Mutating a minibinder against TDP-fucosamine acetyltransferase

Target sequence: MIRKALDKDLNEVEEIYHQVLDYEAGSVGYTNWQKDLYPTKADAKKALMEGTLFVGEDETGRLYGSIILNHLQPKEYGNIPWKIVVEDDEVLVIHTLCIRPNCSGKGYGREFVAFAQAYAQKLKCKTIRLDTYEGNLPAIRLYSHLGYQLAGKCLFHFQHLIWETLVCMEKKVEN

Starting binder: GKTAEQVLRPARSLFELAVEQKGDKALKVLKEVHEYFRNIIKKNFPGYLPELEKIFQEYYKKLQ

Computed backbone of the complex, before any changes:
């Protein structure tokens, strides 16, 4: 069950971030060996305070993942040839979709994206946008299978520490 | 062990995008990305430095 996060969820969301970062250390090994750049507990706390952090909770009350959903488009999106022309408040942006590594392969990623679709409809958004590191093939495959389309690529200089190529994807909201 | 392509693929991807930037920004970004990867490869995979420089020169030529 996906719901808005509460203060009590924050430590478990941080635990999920750490597990995901440790699991993906091999993929990050080409560019940066240090962890704790993103996502962090501070990112989750800011999203919690803004009401934009959501968590997935199983029947035992344990969290299997989290997501951030807001209208904030990174400035790099301005260089992407998006196919759907919209106002900022008509765009839902998926940030920081994280699933516990030991919970992978159970359809939870699809569940979060389906939740994002329903939430975008509730908010009267016309489109959903996201970006991911171009080497994150599992994420690209997930969104592609769910009907998201490549809108473009951009350079990204994260926190002046990491240069990476981002793949930007978009899906029209059906009402 | 990793191959040269596996180590250098992120740099090549960014060099491609850098040379597509407009005006003087293309050269500035290309040099910044080059320095970033040079520092990482020198530290972690120093044997791949010659290949990095060869790839950089391919993209640098596109701006001449």
């Amino acid at each position: 069950m996906i719901r808005k996060a509460l203060d009590k969820d924050l430590n478990e969301v941080e635990e999920i971030y750490h597990q995901v970062l440790d699991y993906e250390a091999g993929s990050v090994g080409y560019t940066n060996w240090q962890k704790d750049l993103y996502p962090t507990k501070a990112d989750a706390k800011k999203a919690l305070m803004e009401g934009t952090l959501f968590v997935g909770e199983d029947e035992t009350g344990r969290l299997y993942g989290s997501i951030i959903l807001n209208h904030l488009q990174p400035k790099e999106y301005g260089n992407i040839p998006w196919k759907i022309v919209v106002e900022d408040d008509e765009v839902l942006v998926i940030h920081t979709l994280c699933i516990r590594p030991n919970c992978s392969g159970k359809g939870y990623g699809r569940e979060f994206v389906a939740f994002a679709q329903a939430y975008a409809q509730k908010l009267k958004c016309k489109t959903i946008r996201l970006d991911t590191y171009e080497g994150n093939l599992p994420a690209i495959r997930l969104y592609s299978h769910l009907g998201y389309q490549l809108a473009g690529k951009c350079l990204f200089h994260f926190q002046h520490l990491i240069w990476e190529t981002l793949v930007c994807m978009e899906k029209k909201v059906e009402n | 062990g990793k191959t040269a392509e596996q180590v250098l693929r992120p740099a090549r991807s960014l060099f491609e995008l850098a040379v597509e930037q407009k005006g003087d920004k293309a050269l500035k970004v290309l040099k910044e990305v080059h320095e970033y990867f040079r520092n990482i490869i020198k530290k972690n995979f120093p044997g791949y430095l010659p290949e990095l420089e060869k790839i950089f020169q391919e993209y640098y030529k596109k701006l001449q």

All structures and binding effects described here are computed predictions, not laboratory measurements.

1. Should L17→M be considered a gain-of-binding mutation? No, it is predicted to lose binding relative to the starting design, which remains the reference. In the binder's first helix, L17 rests against target K153, C154, L155 and T165. Methionine keeps the first three but loses T165, the binder shifts, and its Q21 leaves target L155. Branched leucine probably fills this site better than a flexible, unbranched chain.

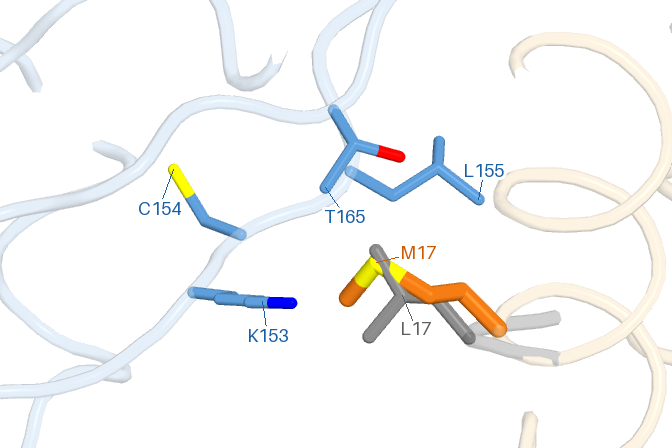
L17→M beside target K153, C154, L155 and T165, with the old side chain gray, the new one orange and target residues blue. Each close-up shows one of several predicted models, with close polar atoms joined by dashes; a bond that most other predictions lack is treated as absent in the text.

2. Predict the outcome of A18→I + F37→Y on complex formation. The pair is predicted to leave it about unaffected, and is not kept. Isoleucine in the first helix turns a glancing contact with target L155 into real packing, while tyrosine in the second just reaches target T31. Binder Q21 trades its contact with L155 for a hydrogen bond to the target's K153 backbone, so gains and losses may cancel.

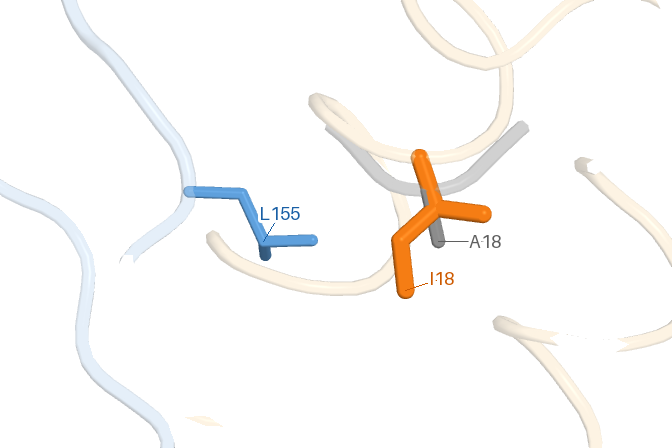
A18→I beside target L155.

3. Could Y36→W + F37→M weaken the interaction with the target? Yes, it likely weakens it greatly, and the mutant cannot be placed reliably. Binder Y36, in the second helix, lies against target I162 and W163, whereas F37 has no lasting target contact. The larger tryptophan may fit poorly, or losing phenylalanine may disturb the binder's own packing; the two effects cannot be separated.

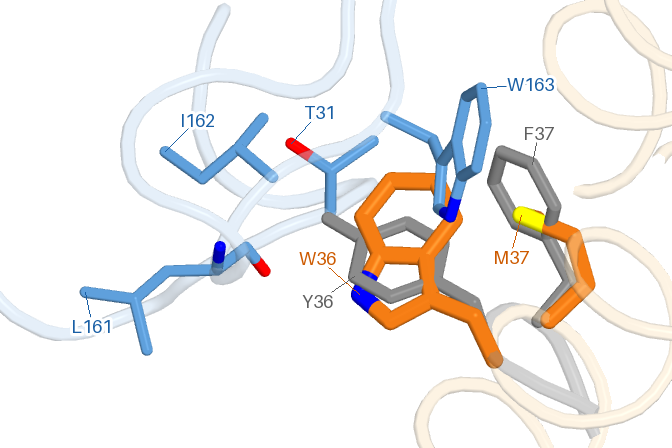
Y36→W + F37→M laid onto the reference pose, near target T31, L161, I162 and W163.

4. Is the S13→H + Y36→R mutant better than, worse than or the same as the reference? Far worse in predicted binding, with no dependable binding geometry. Binder S13, in the first helix, hydrogen-bonds to target E134 and T165, where histidine may be too bulky. Arginine replaces the ring lying against target I162 and W163 with a flexible, charged chain. Either change could be responsible.

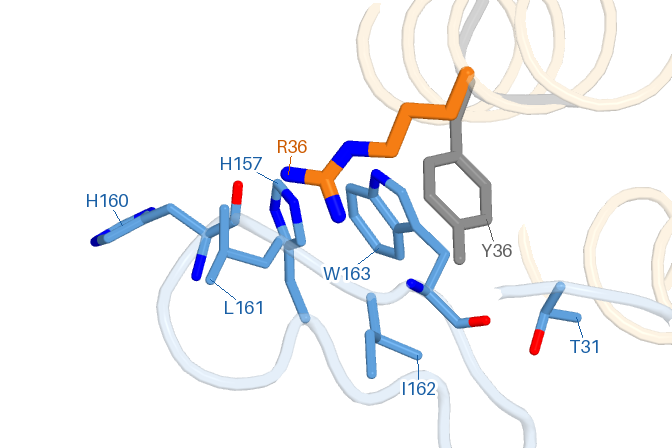
Y36→R laid onto the reference pose, near target H157, L161, I162 and W163.

5. Does S13→H + N44→W count as a gain-of-binding mutant? No, it is predicted to lose binding heavily, and its position on the target becomes uncertain. Binder N44, late in the second helix, has no stable target contact to lose. Suspicion therefore falls on replacing the serine that bonds to target E134 and T165, a change shared with mutant 4, though neither mutant isolates it.

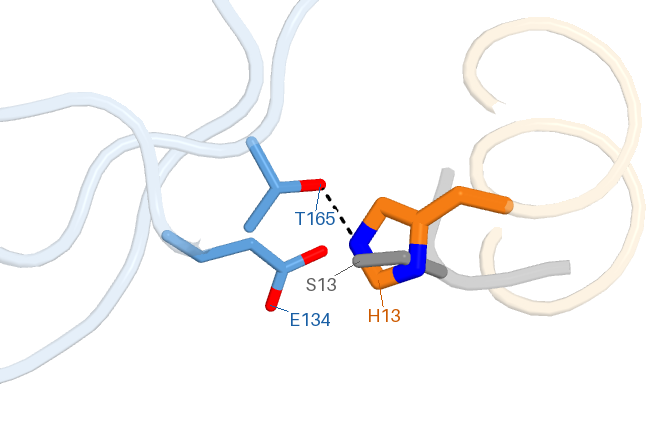
S13→H beside target E134 and T165.

6. What outcome would you predict for K2→L on complex formation? Complex formation is predicted to be strongly disfavoured, with no trustworthy arrangement of the two chains. K2, in the binder's opening loop, lies against target Y30. Leucine could also pack against a ring, so this contact alone does not explain the loss; lysine's reach or charged tip may matter.

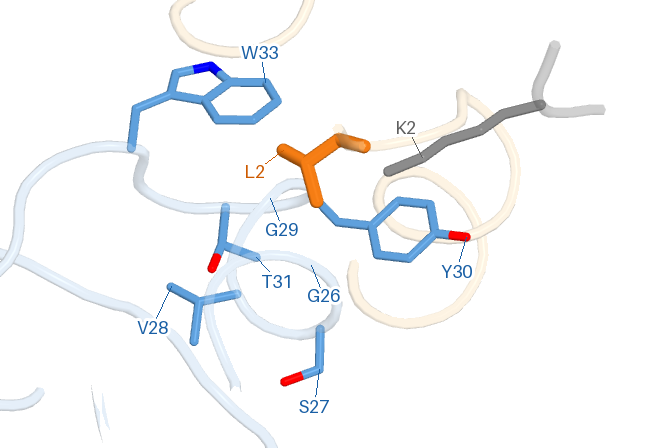
K2→L laid onto the reference pose, near target G29, Y30, T31 and W33.

7. Could N44→I weaken the interaction? Unlikely; it should stay similar, and the starting design remains the reference. Neither asparagine nor isoleucine holds a contact with the target from this part of the binder's second helix, so the added hydrophobic surface apparently has nothing to engage.

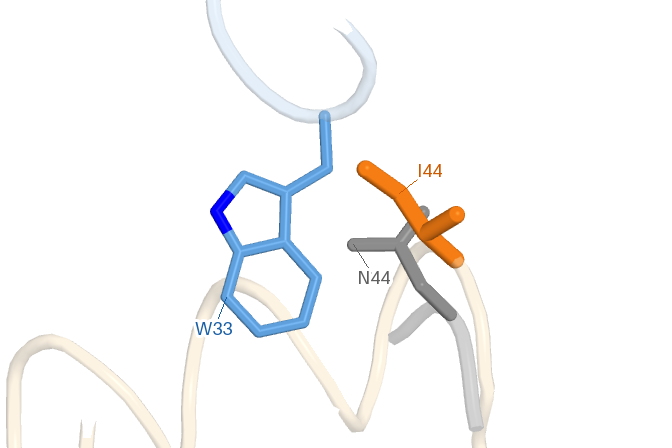
N44→I with target W33.

8. Does V29→G + E32→W bind better than the reference, worse, or the same? Far worse, by prediction, and no convincing complex emerges. Both original residues press against target W163 from the binder's second helix. Glycine removes a side chain and tends to destabilise helices, while tryptophan adds considerable bulk. Either could spoil the fit around the target's ring.

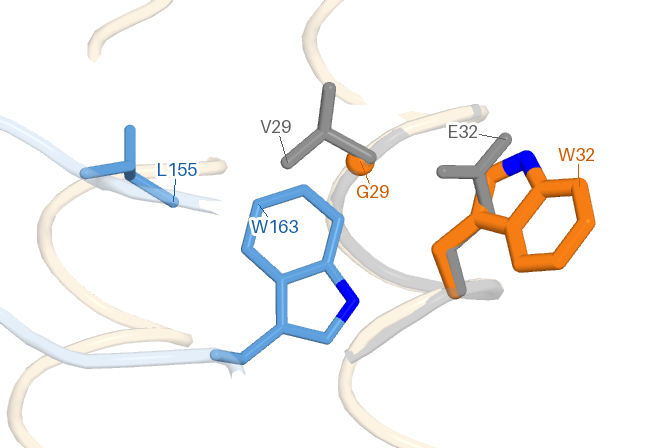
V29→G + E32→W laid onto the reference pose, near target L155 and W163.

9. Should Q6→E + L14→R be considered a gain-of-binding mutant? No, the predicted loss is large, and the binder finds no reliable placement. In its first helix, Q6 contacts target Y30, and L14 contacts target L155, W163 and E164. Arginine would put a long, charged chain against a largely hydrophobic patch, a plausible cause, although the new charge at position 6 may contribute.

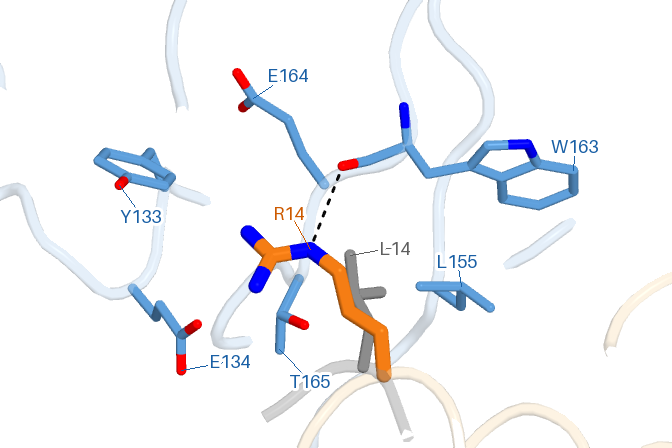
L14→R among target Y133, E134, L155, W163, E164 and T165.

10. Predict how P10→E affects complex formation. It is predicted to be strongly favoured, and this mutant becomes the reference. Proline in the binder's first helix only grazes target Y30 and Y133. Glutamate both lies against Y133 and hydrogen-bonds to it, and binder K2 gains a hydrogen bond to the same tyrosine. These contacts probably explain the gain, perhaps helped by removing a proline, which can distort a helix.

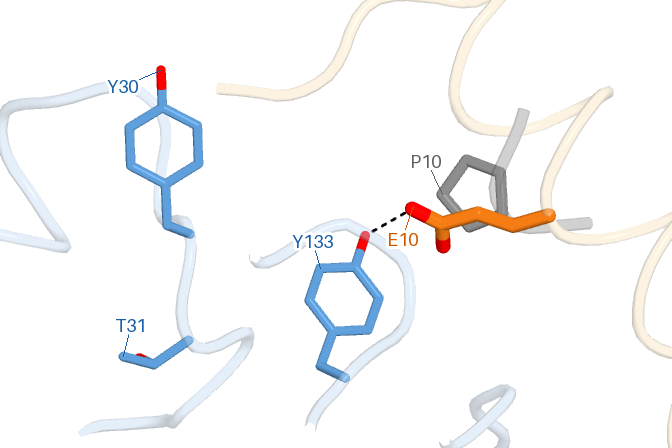
P10→E near target Y30, T31 and Y133.

11. Could K25→E + F45→H weaken the interaction? Unlikely; it should strengthen it, and both mutations join P10→E in the reference. Binder position 25 is in the second helix and 45 is in a loop, and neither holds a target contact before or after. The contacts therefore do not explain the gain, and neither mutation can be credited alone.

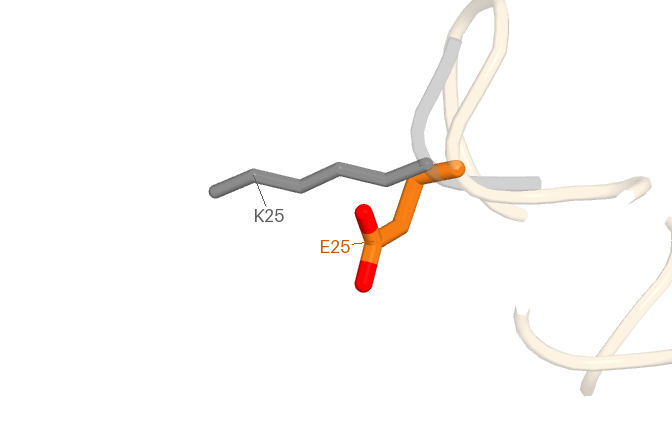
K25→E, with no target residue close enough to be drawn.

12. Is L14→A + I40→Y better, worse or the same compared with the reference? About the same in predicted binding, so it is not kept. Binder L14 now contacts target L155, W163, E164 and T165; alanine only brushes L155 and T165. Position 40, in the second helix, stays out of contact. Binder Q6 gains a hydrogen bond to target Y133, possibly offsetting the lost packing, while binder Q21 leaves L155 and binder E10 nears the like-charged target E134.

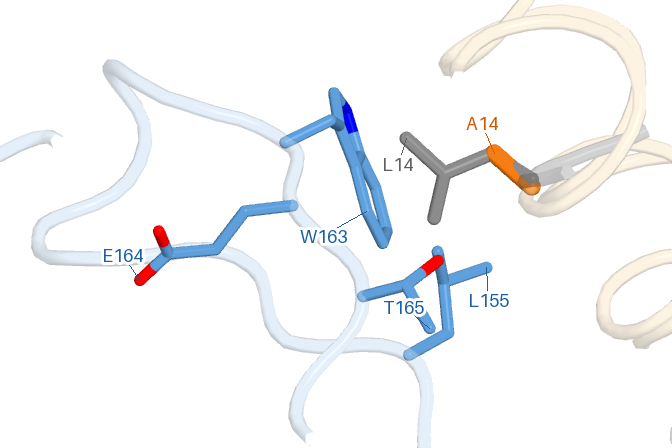
L14→A beside target L155, W163, E164 and T165.

13. Is K22→F a gain-of-binding mutation? No, it is predicted to lose binding, and the reference stands. Lysine, late in the binder's first helix, has no lasting target contact, whereas phenylalanine settles against target L155. Binder V29 also reaches L155, while binder Q21 leaves it and hydrogen-bonds to the target's K153 backbone. The added contacts do not account for a loss, but with binder L14 also against L155, the site may be crowded.

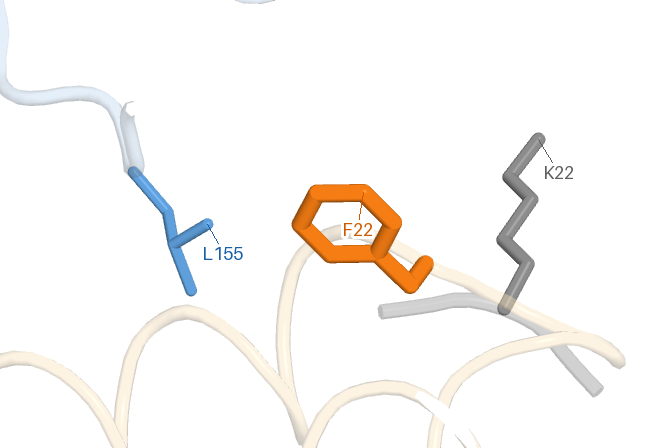
K22→F beside target L155.

14. Predict the effect of E32→K on complex formation. It is predicted to be strongly disfavoured, leaving the binder's placement unresolved. Binder E32 lies against target W163, as lysine's long chain could in principle also do. The loss suggests that glutamate's negative charge or shorter shape matters, although it shows no salt bridge to the target.

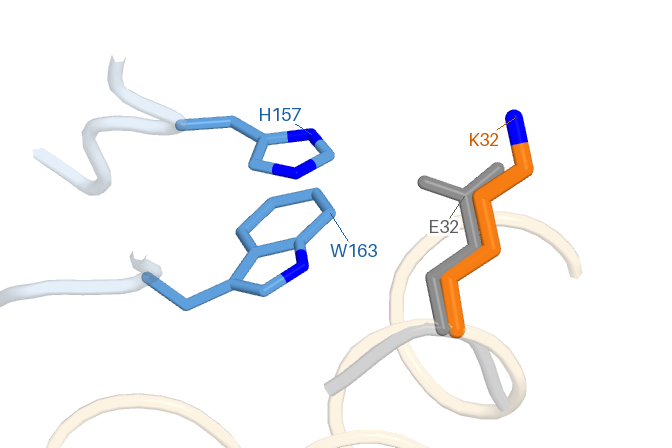
E32→K near target H157 and W163.

15. Might V29→M + E32→F weaken the interaction? Yes, it likely weakens it severely, and no credible binding mode appears. Both binder positions contact target W163 in the reference, and larger hydrophobic side chains evidently do not improve that fit. Since lysine alone at position 32 also fares badly, losing glutamate may be enough, leaving methionine's effect unknown.

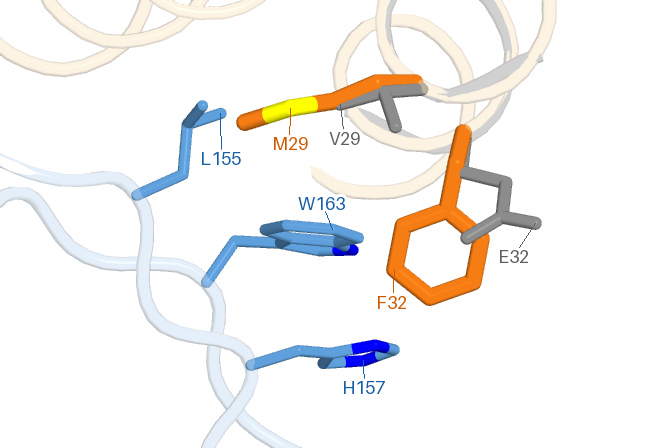
V29→M + E32→F laid onto the reference pose, near target L155, H157 and W163.

16. Is L14→A + K22→F better than, worse than or the same as the reference? Better in predicted binding, and both mutations are kept. Alanine retains only light contact with target L155 and T165, while phenylalanine lies against L155. Binder Q6 hydrogen-bonds to target Y133, and binder Q21 moves from L155 to bond with the target's K153 backbone, although binder E10 approaches the like-charged target E134. K22→F alone is unfavourable and L14→A with I40→Y is neutral, so these mutations seem to cooperate, perhaps because shrinking residue 14 lets the ring settle without crowding.

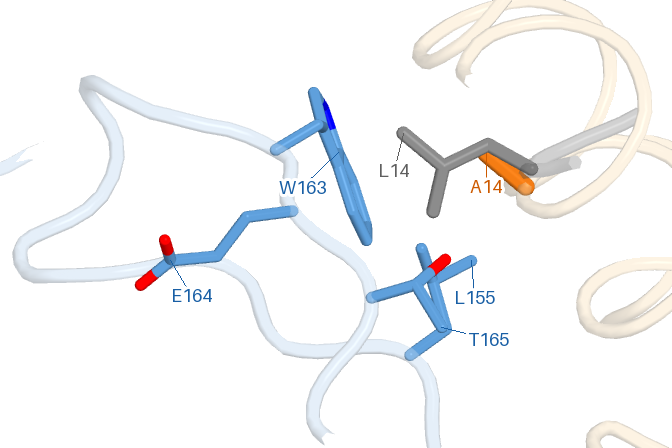
L14→A next to target L155, W163, E164 and T165.

The best design overall is mutant 16, carrying P10→E + L14→A + K22→F + K25→E + F45→H. It has a confidently modelled interface and is predicted to bind far better than the starting design.

Final binder: GKTAEQVLREARSAFELAVEQFGDEALKVLKEVHEYFRNIIKKNHPGYLPELEKIFQEYYKKLQ

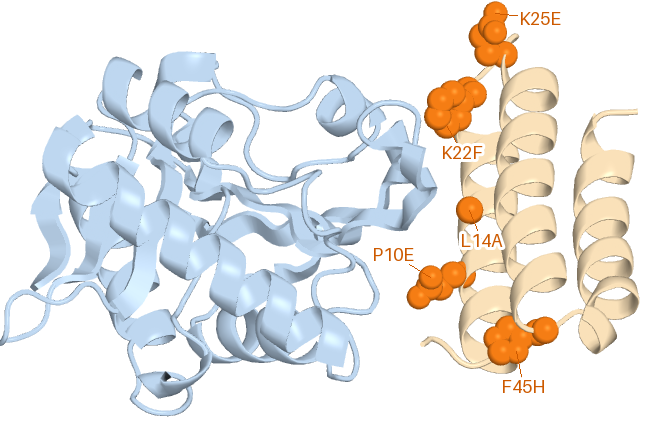
The whole final complex, with the target pale blue, the binder pale orange and side chains that differ from the start as orange spheres.

The predictions favour a binder that surrounds target Y133 with hydrogen-bonding side chains: binder K2, which also bonds to target N32, together with Q6 and E10. Glutamate at 10 brings the largest gain, and is tolerated close to target E134. Beside it, a small polar side chain, binder S13, bonds to target E134 and T165.

Along the target's K153–L155 strand, the predictions favour leucine at binder position 17 and an aromatic ring at 22, provided residue 14 is small. Binder Q21 supplies a hydrogen bond to the K153 backbone and rests against target N79. Target W163 is best served by the original second-helix set of V29, E32, V33 and Y36, with the tyrosine also covering target I162. Away from the interface, E25 and H45 are favoured as a pair, for reasons the contacts do not reveal.

The predictions argue against leucine at binder position 2, methionine at 17, lysine at 32, and phenylalanine at 22 while L14 remains. Histidine at 13, arginine at 14 and replacements at 29 or 36 also warrant caution, as do aromatic rings at 32, though each appears only alongside another mutation.